The starting design is a 64-residue minibinder against the peptidase M12B domain of mouse disintegrin and metalloproteinase domain-containing protein 29 (ADAM29). All structures and binding outcomes here are computed predictions, not measurements.

Target sequence: KIVELVVVVDKTLYDHYGNYTVMLSDLYSVINIVDTIYEVIGIKILLVGVEVWNKKNLIVIDDVSKSLRLYCRWKASNFLHRLKHDVSHLFIYRHLRGLSGIGSTGGICDPKRSCAVVTFIDRTLNLRAIGVAHHLGHNLGMKHDEDICKCSYSKCIMHMDSPPIPKFSNCSYNYFWSYTVKNTRCLMENMY

Starting binder: EVIVPVKLNGVEVKIIVDNDDPEEFIQDLIRQQKALYDPNNSDERDLLRSLQEQLVVARARKAQ

A model of the two together, with the target as the first chain:
Amino acid sequence: KIVELVVVVDKTLYDHYGNYTVMLSDLYSVINIVDTIYEVIGIKILLVGVEVWNKKNLIVIDDVSKSLRLYCRWKASNFLHRLKHDVSHLFIYRHLRGLSGIGSTGGICDPKRSCAVVTFIDRTLNLRAIGVAHHLGHNLGMKHDEDICKCSYSKCIMHMDSPPIPKFSNCSYNYFWSYTVKNTRCLMENMY
Amino acid sequence: EVIVPVKLNGVEVKIIVDNDDPEEFIQDLIRQQKALYDPNNSDERDLLRSLQEQLVVARARKAQ
Repeated sequence: KIVELVVVVDKTLYDHYGNYTVMLSDLYSVINIVDTIYEVIGIKILLVGVEVWNKKNLIVIDDVSKSLRLYCRWKASNFLHRLKHDVSHLFIYRHLRGLSGIGSTGGICDPKRSCAVVTFIDRTLNLRAIGVAHHLGHNLGMKHDEDICKCSYSKCIMHMDSPPIPKFSNCSYNYFWSYTVKNTRCLMENMY
Repeated sequence: EVIVPVKLNGVEVKIIVDNDDPEEFIQDLIRQQKALYDPNNSDERDLLRSLQEQLVVARARKAQ
């Protein structure tokens, strides 16, 4: 299965990079790691577009829930017809009260909800990728891990604390499988 | 807006920015890439080559 991802880089993250080619190289590296994380689930993540808000943000970025709602609305009104894609993430460079971001849970089959906001501030390359993979997991119907969820270690990528572990728990596989069963037409036709 | 297709590691990625002049934007990208360019990094070589190809396309369209 292939998930076509479009990334929007907000003004704060663009200013952080200061250079388009450094930005593109870092984005490719982040998405490549995300793709590697998803390989074990049989999903290929393909970056198909990057929109850069080089002059100003096109939505107001405020609290996490409001930012996600505004981004999803902007995407639905302004972006769906310009570039074919399955999901769109807004990457920013601002603190989100300790969170790595926010994603629409189970939203990938609804073009108006196939969205997330992820922050890169104060994070290494690997942590940026883990944050992206976490919120993409939400888009694909994964909920946060519960205490019984396990992988090779005690905490996994869908844990609410966003640990630096790039592995899915048994619960994440079950959430994704359940989501696939409920959304067979979408996931079999739209993603391949 | 300007939409520029480039190749990143063999995959086409479309760059979308608010700019009125595709040639000027692509020239700026080439200048930025050359300033930080590592000739031993194949991804950076491929990006530079892709931008150079897109500059030729942009110039041809402008001449029409």

The binder's second strand pairs with the target through backbone hydrogen bonds, from binder Lys14 and Ile16 to target Val48, Val50 and Val52. Its first helix lies against target Asn19, Tyr20 and Thr21, and its second helix also reaches Thr21. Each trial makes one replacement in the template, meaning the best design so far.

## Trial 1: L47I

Binder Leu47, in the second helix, rests against target Thr21. In the modelled complex, L47I is an affinity-reducing change, and it is not kept. The variant cannot be placed on the target with confidence, so its contacts offer no explanation. Isoleucine branches close to the backbone and may suit this helix less well.

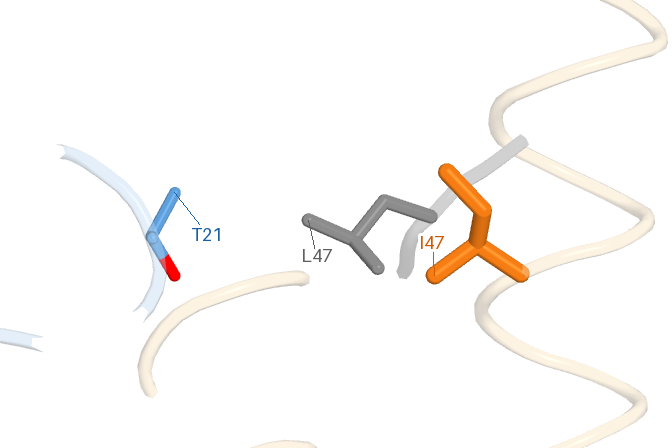
L47I beside target Thr21, with the old side chain in gray, the new one in orange and the target residue in blue. Dashes in these pictures mark polar contacts in a single prediction; the text follows the consensus of the predictions, so the two can differ.

## Trial 2: D43F

Binder Asp43, also in the second helix, has no consistent contact with the target. With D43F, the binder is predicted to hold the target far more firmly, and this becomes the template. Phe43 lies against target Leu24, Ser25 and Tyr28, while binder Asn9 stops packing against Tyr28. The ring probably covers a largely nonpolar patch that a short, charged aspartate cannot use.

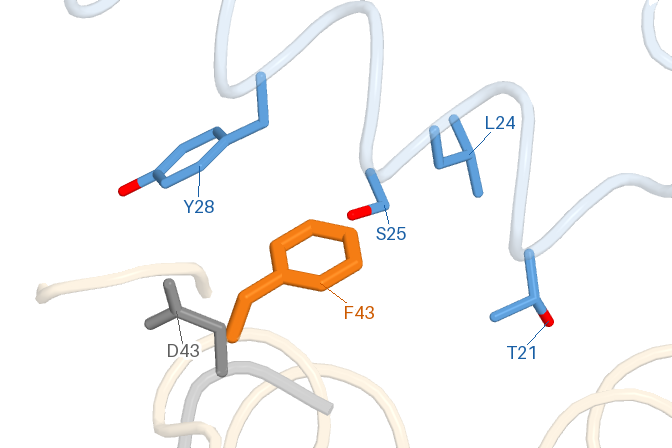
D43F with target Thr21, Leu24, Ser25 and Tyr28.

## Trial 3: Q32M

In the first helix, binder Gln32 touches target Tyr20 and hydrogen-bonds to its backbone. As a variant of the template, Q32M is expected to be a far weaker binder, so glutamine stays. Methionine keeps the packing but loses the hydrogen bond, suggesting that the amide matters more than side-chain length.

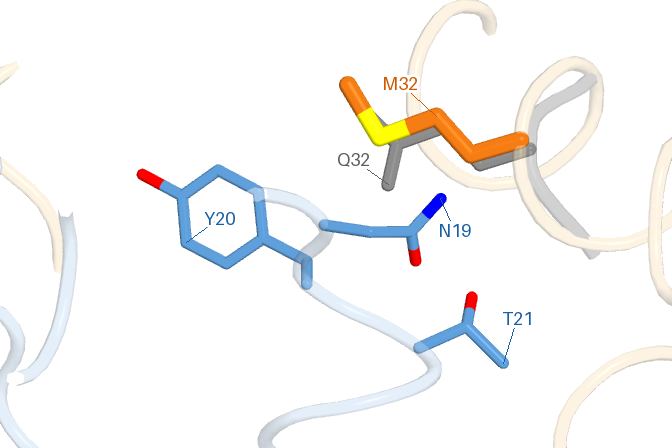
Q32M with target Asn19, Tyr20 and Thr21.

## Trial 4: F43H

Binder Phe43 spans target Leu24, Ser25 and Tyr28. Judged against the template, the F43H variant's predicted hold is far looser, and phenylalanine remains. His43 reaches only Tyr28, and although binder Asn9 regains contact with that tyrosine, binder Leu8 loses it. A smaller, more polar ring seems a poor cover for this patch.

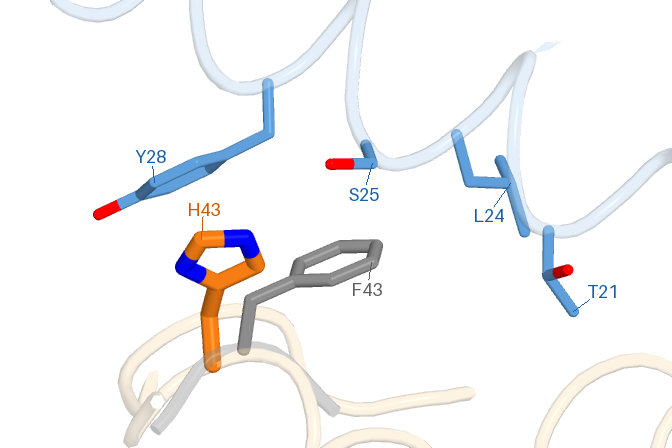
F43H with target Thr21, Leu24, Ser25 and Tyr28.

## Trial 5: L29V

Binder Leu29, in the first helix, sits against target Tyr20. Given L29V, the design is expected to bind better, and the replacement is carried forward. Val29 still meets Tyr20, and binder Gln33 now touches target Thr21. Binder Asn19 gains a hydrogen bond to target Asn54, while binder Asp18 trades its salt bridge with target Lys55 for a backbone hydrogen bond. The smaller side chain may let the binder settle differently, though its own contacts do not explain the gain.

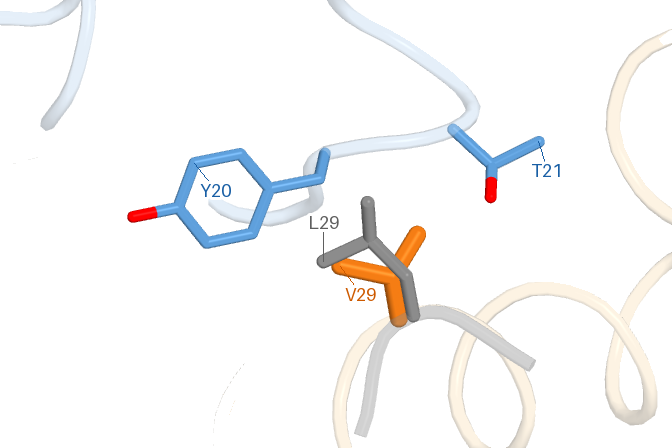
L29V with target Tyr20 and Thr21.

## Trial 6: Q32V

Binder Gln32 now contacts target Asn19 and Tyr20, still bonding to the Tyr20 backbone. Where Q32V is made, computed affinity falls sharply, and the template is unchanged. Valine only grazes Asn19 and cannot form the hydrogen bond. As with methionine, loss of the amide is the likely cause.

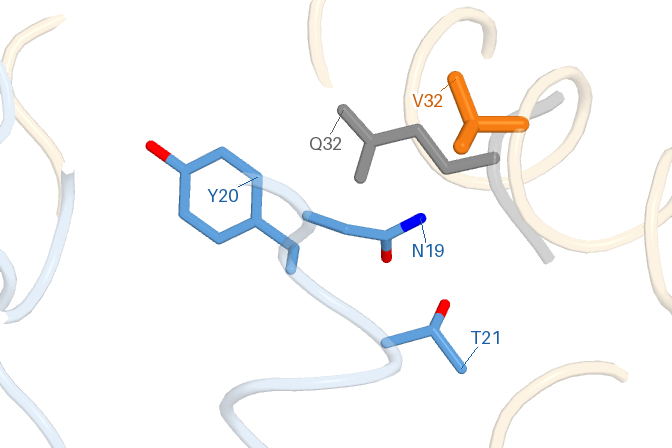
Q32V with target Asn19, Tyr20 and Thr21.

## Trial 7: K14L

Binder Lys14 pairs with the backbone of target Val48 and Val50 and leans on target Leu83. In the modelled complex, K14L is roughly affinity-neutral, and lysine is retained. Leucine keeps all these contacts, probably because strand pairing uses the main chain and either side chain offers Leu83 a hydrocarbon surface.

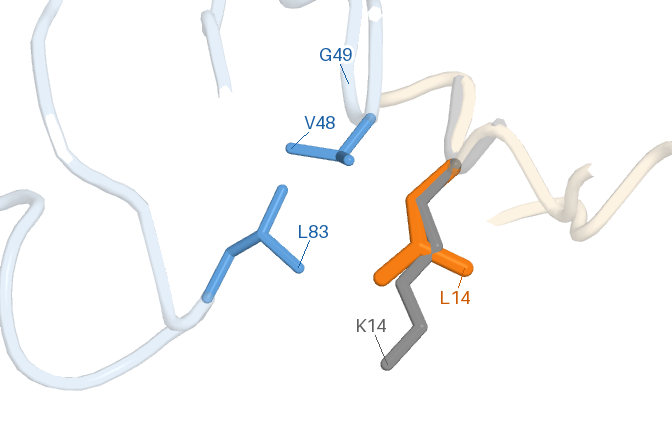
K14L with target Val48, Gly49 and Leu83.

## Trial 8: D28I

Binder Asp28, in the first helix, makes no lasting contact with the target. With D28I, the binder is predicted to hold on about as firmly, so the template stands. Ile28 reaches target Tyr20 as binder Val17 loses touch with it. One contact may simply offset the other, and new contacts from binder Asn9 and Ile15 bring no evident benefit.

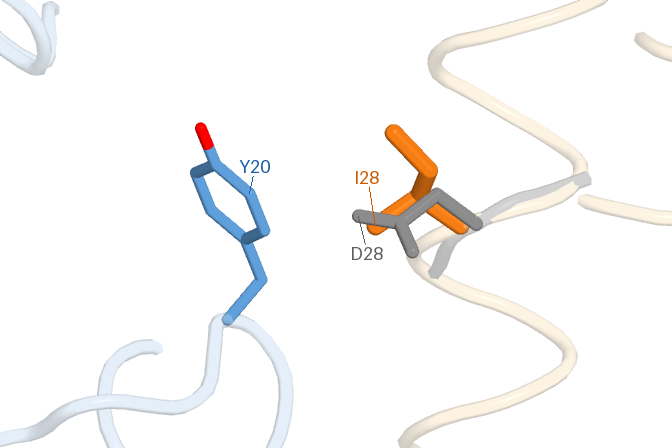
D28I with target Tyr20.

## Trial 9: Q33T

Binder Gln33, in the first helix, rests on target Thr21. The Q33T variant is a stronger predicted binder and becomes the template. Thr33 keeps the packing and adds side-chain and backbone hydrogen bonds to Thr21. Binder Gln32 now also bonds to the Thr21 backbone, and binder Leu36 touches that residue. Farther away, binder Asp18 returns to its salt bridge and binder Asn19 loses its bond to target Asn54. The short hydroxyl-bearing side chain probably allows a closer fit around Thr21.

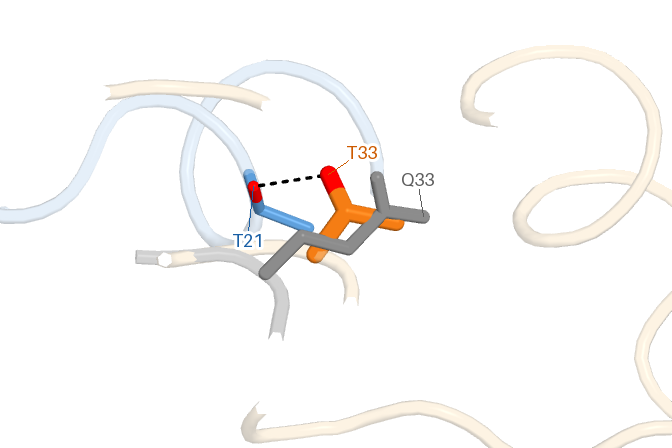
Q33T with target Thr21.

## Trial 10: K14R

Binder Lys14 still pairs with target Val48 and Val50 and touches Leu83. Against the template, the K14R variant's modelled hold is neither clearly firmer nor looser, and it is set aside. Arginine preserves these contacts, though binder Val11 parts from target Leu46. Together with K14L, this suggests that the position works mainly through its backbone.

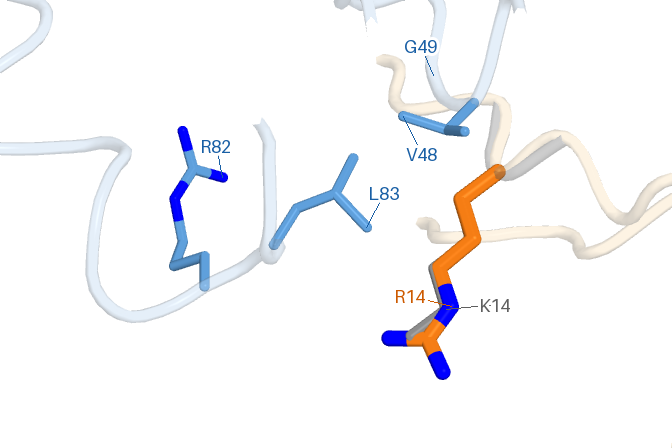
K14R with target Val48, Gly49, Arg82 and Leu83.

## Trial 11: D18W

Binder Asp18, in a loop, forms a salt bridge with target Lys55 and a backbone hydrogen bond to target Asn54. Given D18W, the design is expected to bind much as before, so aspartate stays. Trp18 keeps the Asn54 bond, hydrogen-bonds to target Glu51 and lies against target Trp53 and Leu58. These gains may only repay the loss of Lys55.

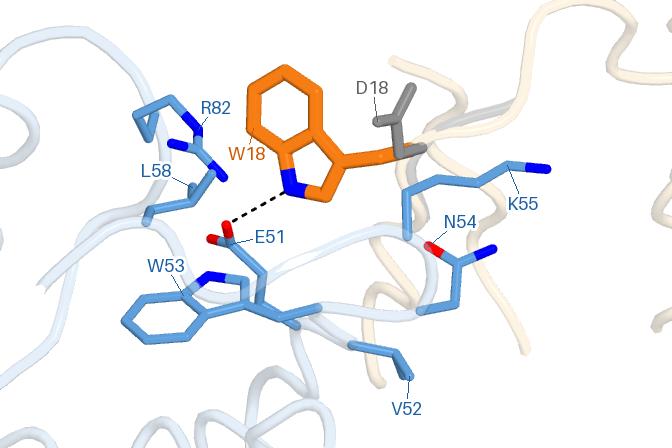
D18W with target Glu51, Trp53, Asn54, Lys55 and Leu58.

## Trial 12: L36G

Binder Leu36, in the first helix, touches target Thr21. Where L36G is made, predicted affinity is essentially preserved, and the template keeps leucine. Glycine has no stable contact with the target, so the leucine contact appears to contribute little.

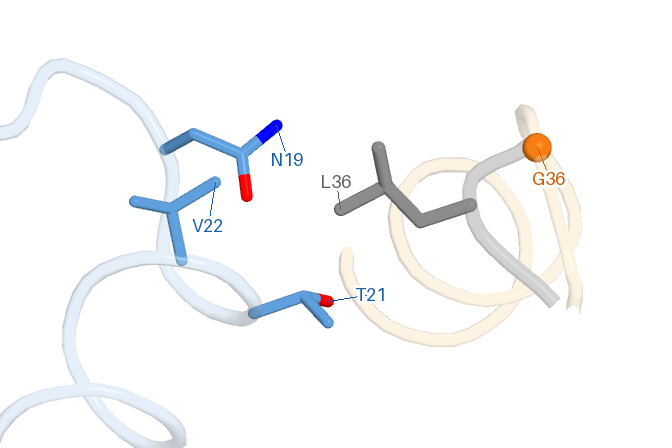
L36G with target Asn19, Thr21 and Val22.

## Trial 13: V13I

Binder Val13, in the pairing strand, lies against target Leu47, Val48 and Gly49. In the computed complex, V13I is close to affinity-neutral and is not adopted. Ile13 keeps these partners and also reaches target Tyr28. There seems to be room for an extra carbon, but little reward for it.

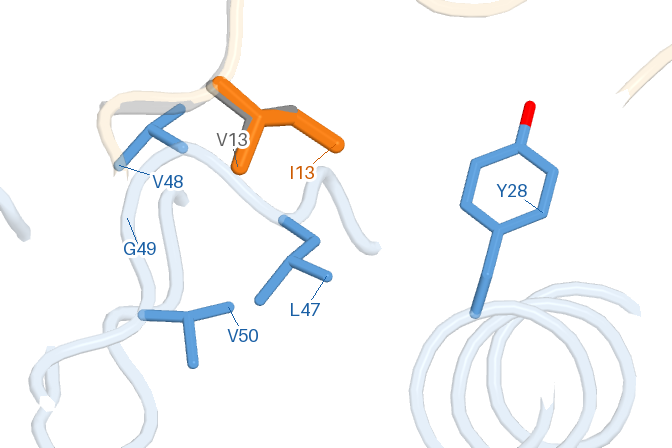
V13I with target Tyr28, Leu47, Val48, Gly49 and Val50.

## Trial 14: V13Y

The template again offers Val13 to target Leu47, Val48 and Gly49. With V13Y, the binder is predicted to hold the target less firmly, so valine remains. Tyr13 contacts target Val48, Gly49 and Val50, leaving Leu47. Binder Lys14 loses target Leu83, and binder Gln32 loses its bond to the target Thr21 backbone. The bulky ring may nudge the binder out of position.

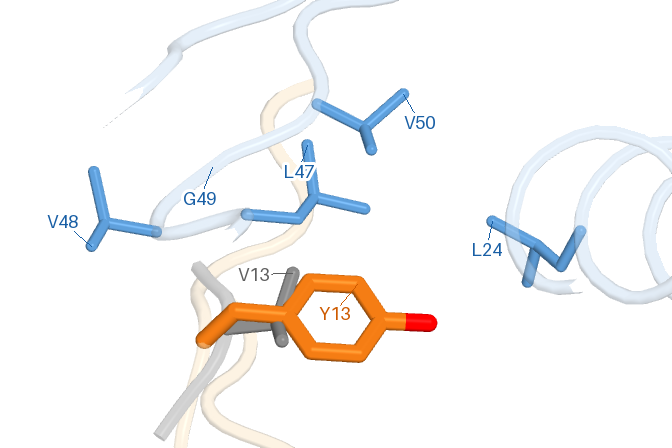
V13Y with target Leu24, Leu47, Val48, Gly49 and Val50.

## Trial 15: E1F

Binder Glu1, at the start of the chain, forms a salt bridge with target Arg82. As a variant of the template, E1F is predicted to be about equally effective, and glutamate is kept. Phe1 only brushes target Glu51, Leu58 and Arg82. The salt bridge probably adds little, as is common at flexible chain ends.

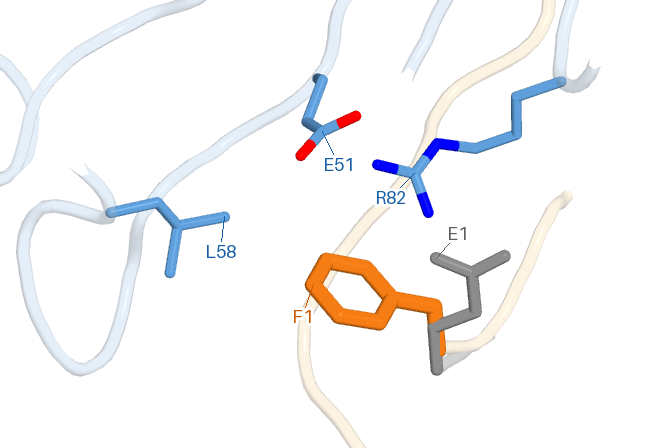
E1F with target Glu51, Leu58 and Arg82.

## The resulting design

The best design overall is D43F+L29V+Q33T. It is predicted to bind far better than the starting design, and its interface is modelled with confidence.

Final binder: EVIVPVKLNGVEVKIIVDNDDPEEFIQDVIRQTKALYDPNNSFERDLLRSLQEQLVVARARKAQ

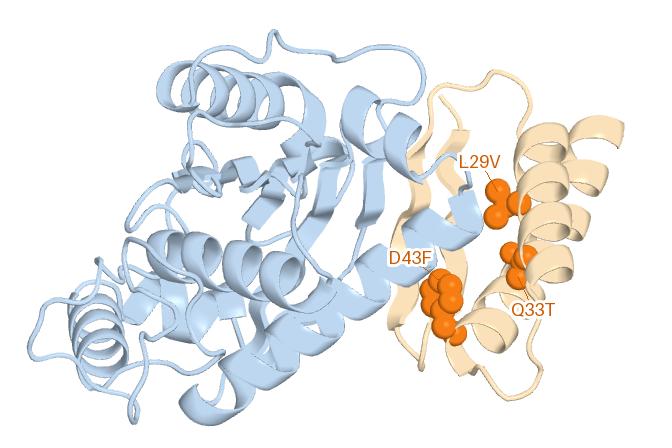
The whole final complex, with the target in pale blue, the binder in pale orange and the side chains changed by D43F+L29V+Q33T as orange spheres.

## What this target wants

The predictions favor a binder that pairs a strand with target Val48, Val50 and Val52, through the backbone at binder positions 14 and 16, while gripping the target helix that carries Tyr20 to Tyr28. They favor a large nonpolar ring at binder position 43, over target Leu24, Ser25 and Tyr28. Around target Tyr20 and Thr21, they favor a glutamine amide at binder position 32 for bonding to the backbone, a short hydrogen-bonding threonine at 33 and a compact valine at 29. Binder position 13 suits a modest aliphatic side chain, either valine or isoleucine.

In the binder, the predictions argue against nonpolar replacements at 32, histidine at 43, tyrosine at 13 and, with less structural support, isoleucine at 47. Positions 1, 14, 18, 28 and 36 tolerate the replacements tried without a predicted gain, even where new contacts appear.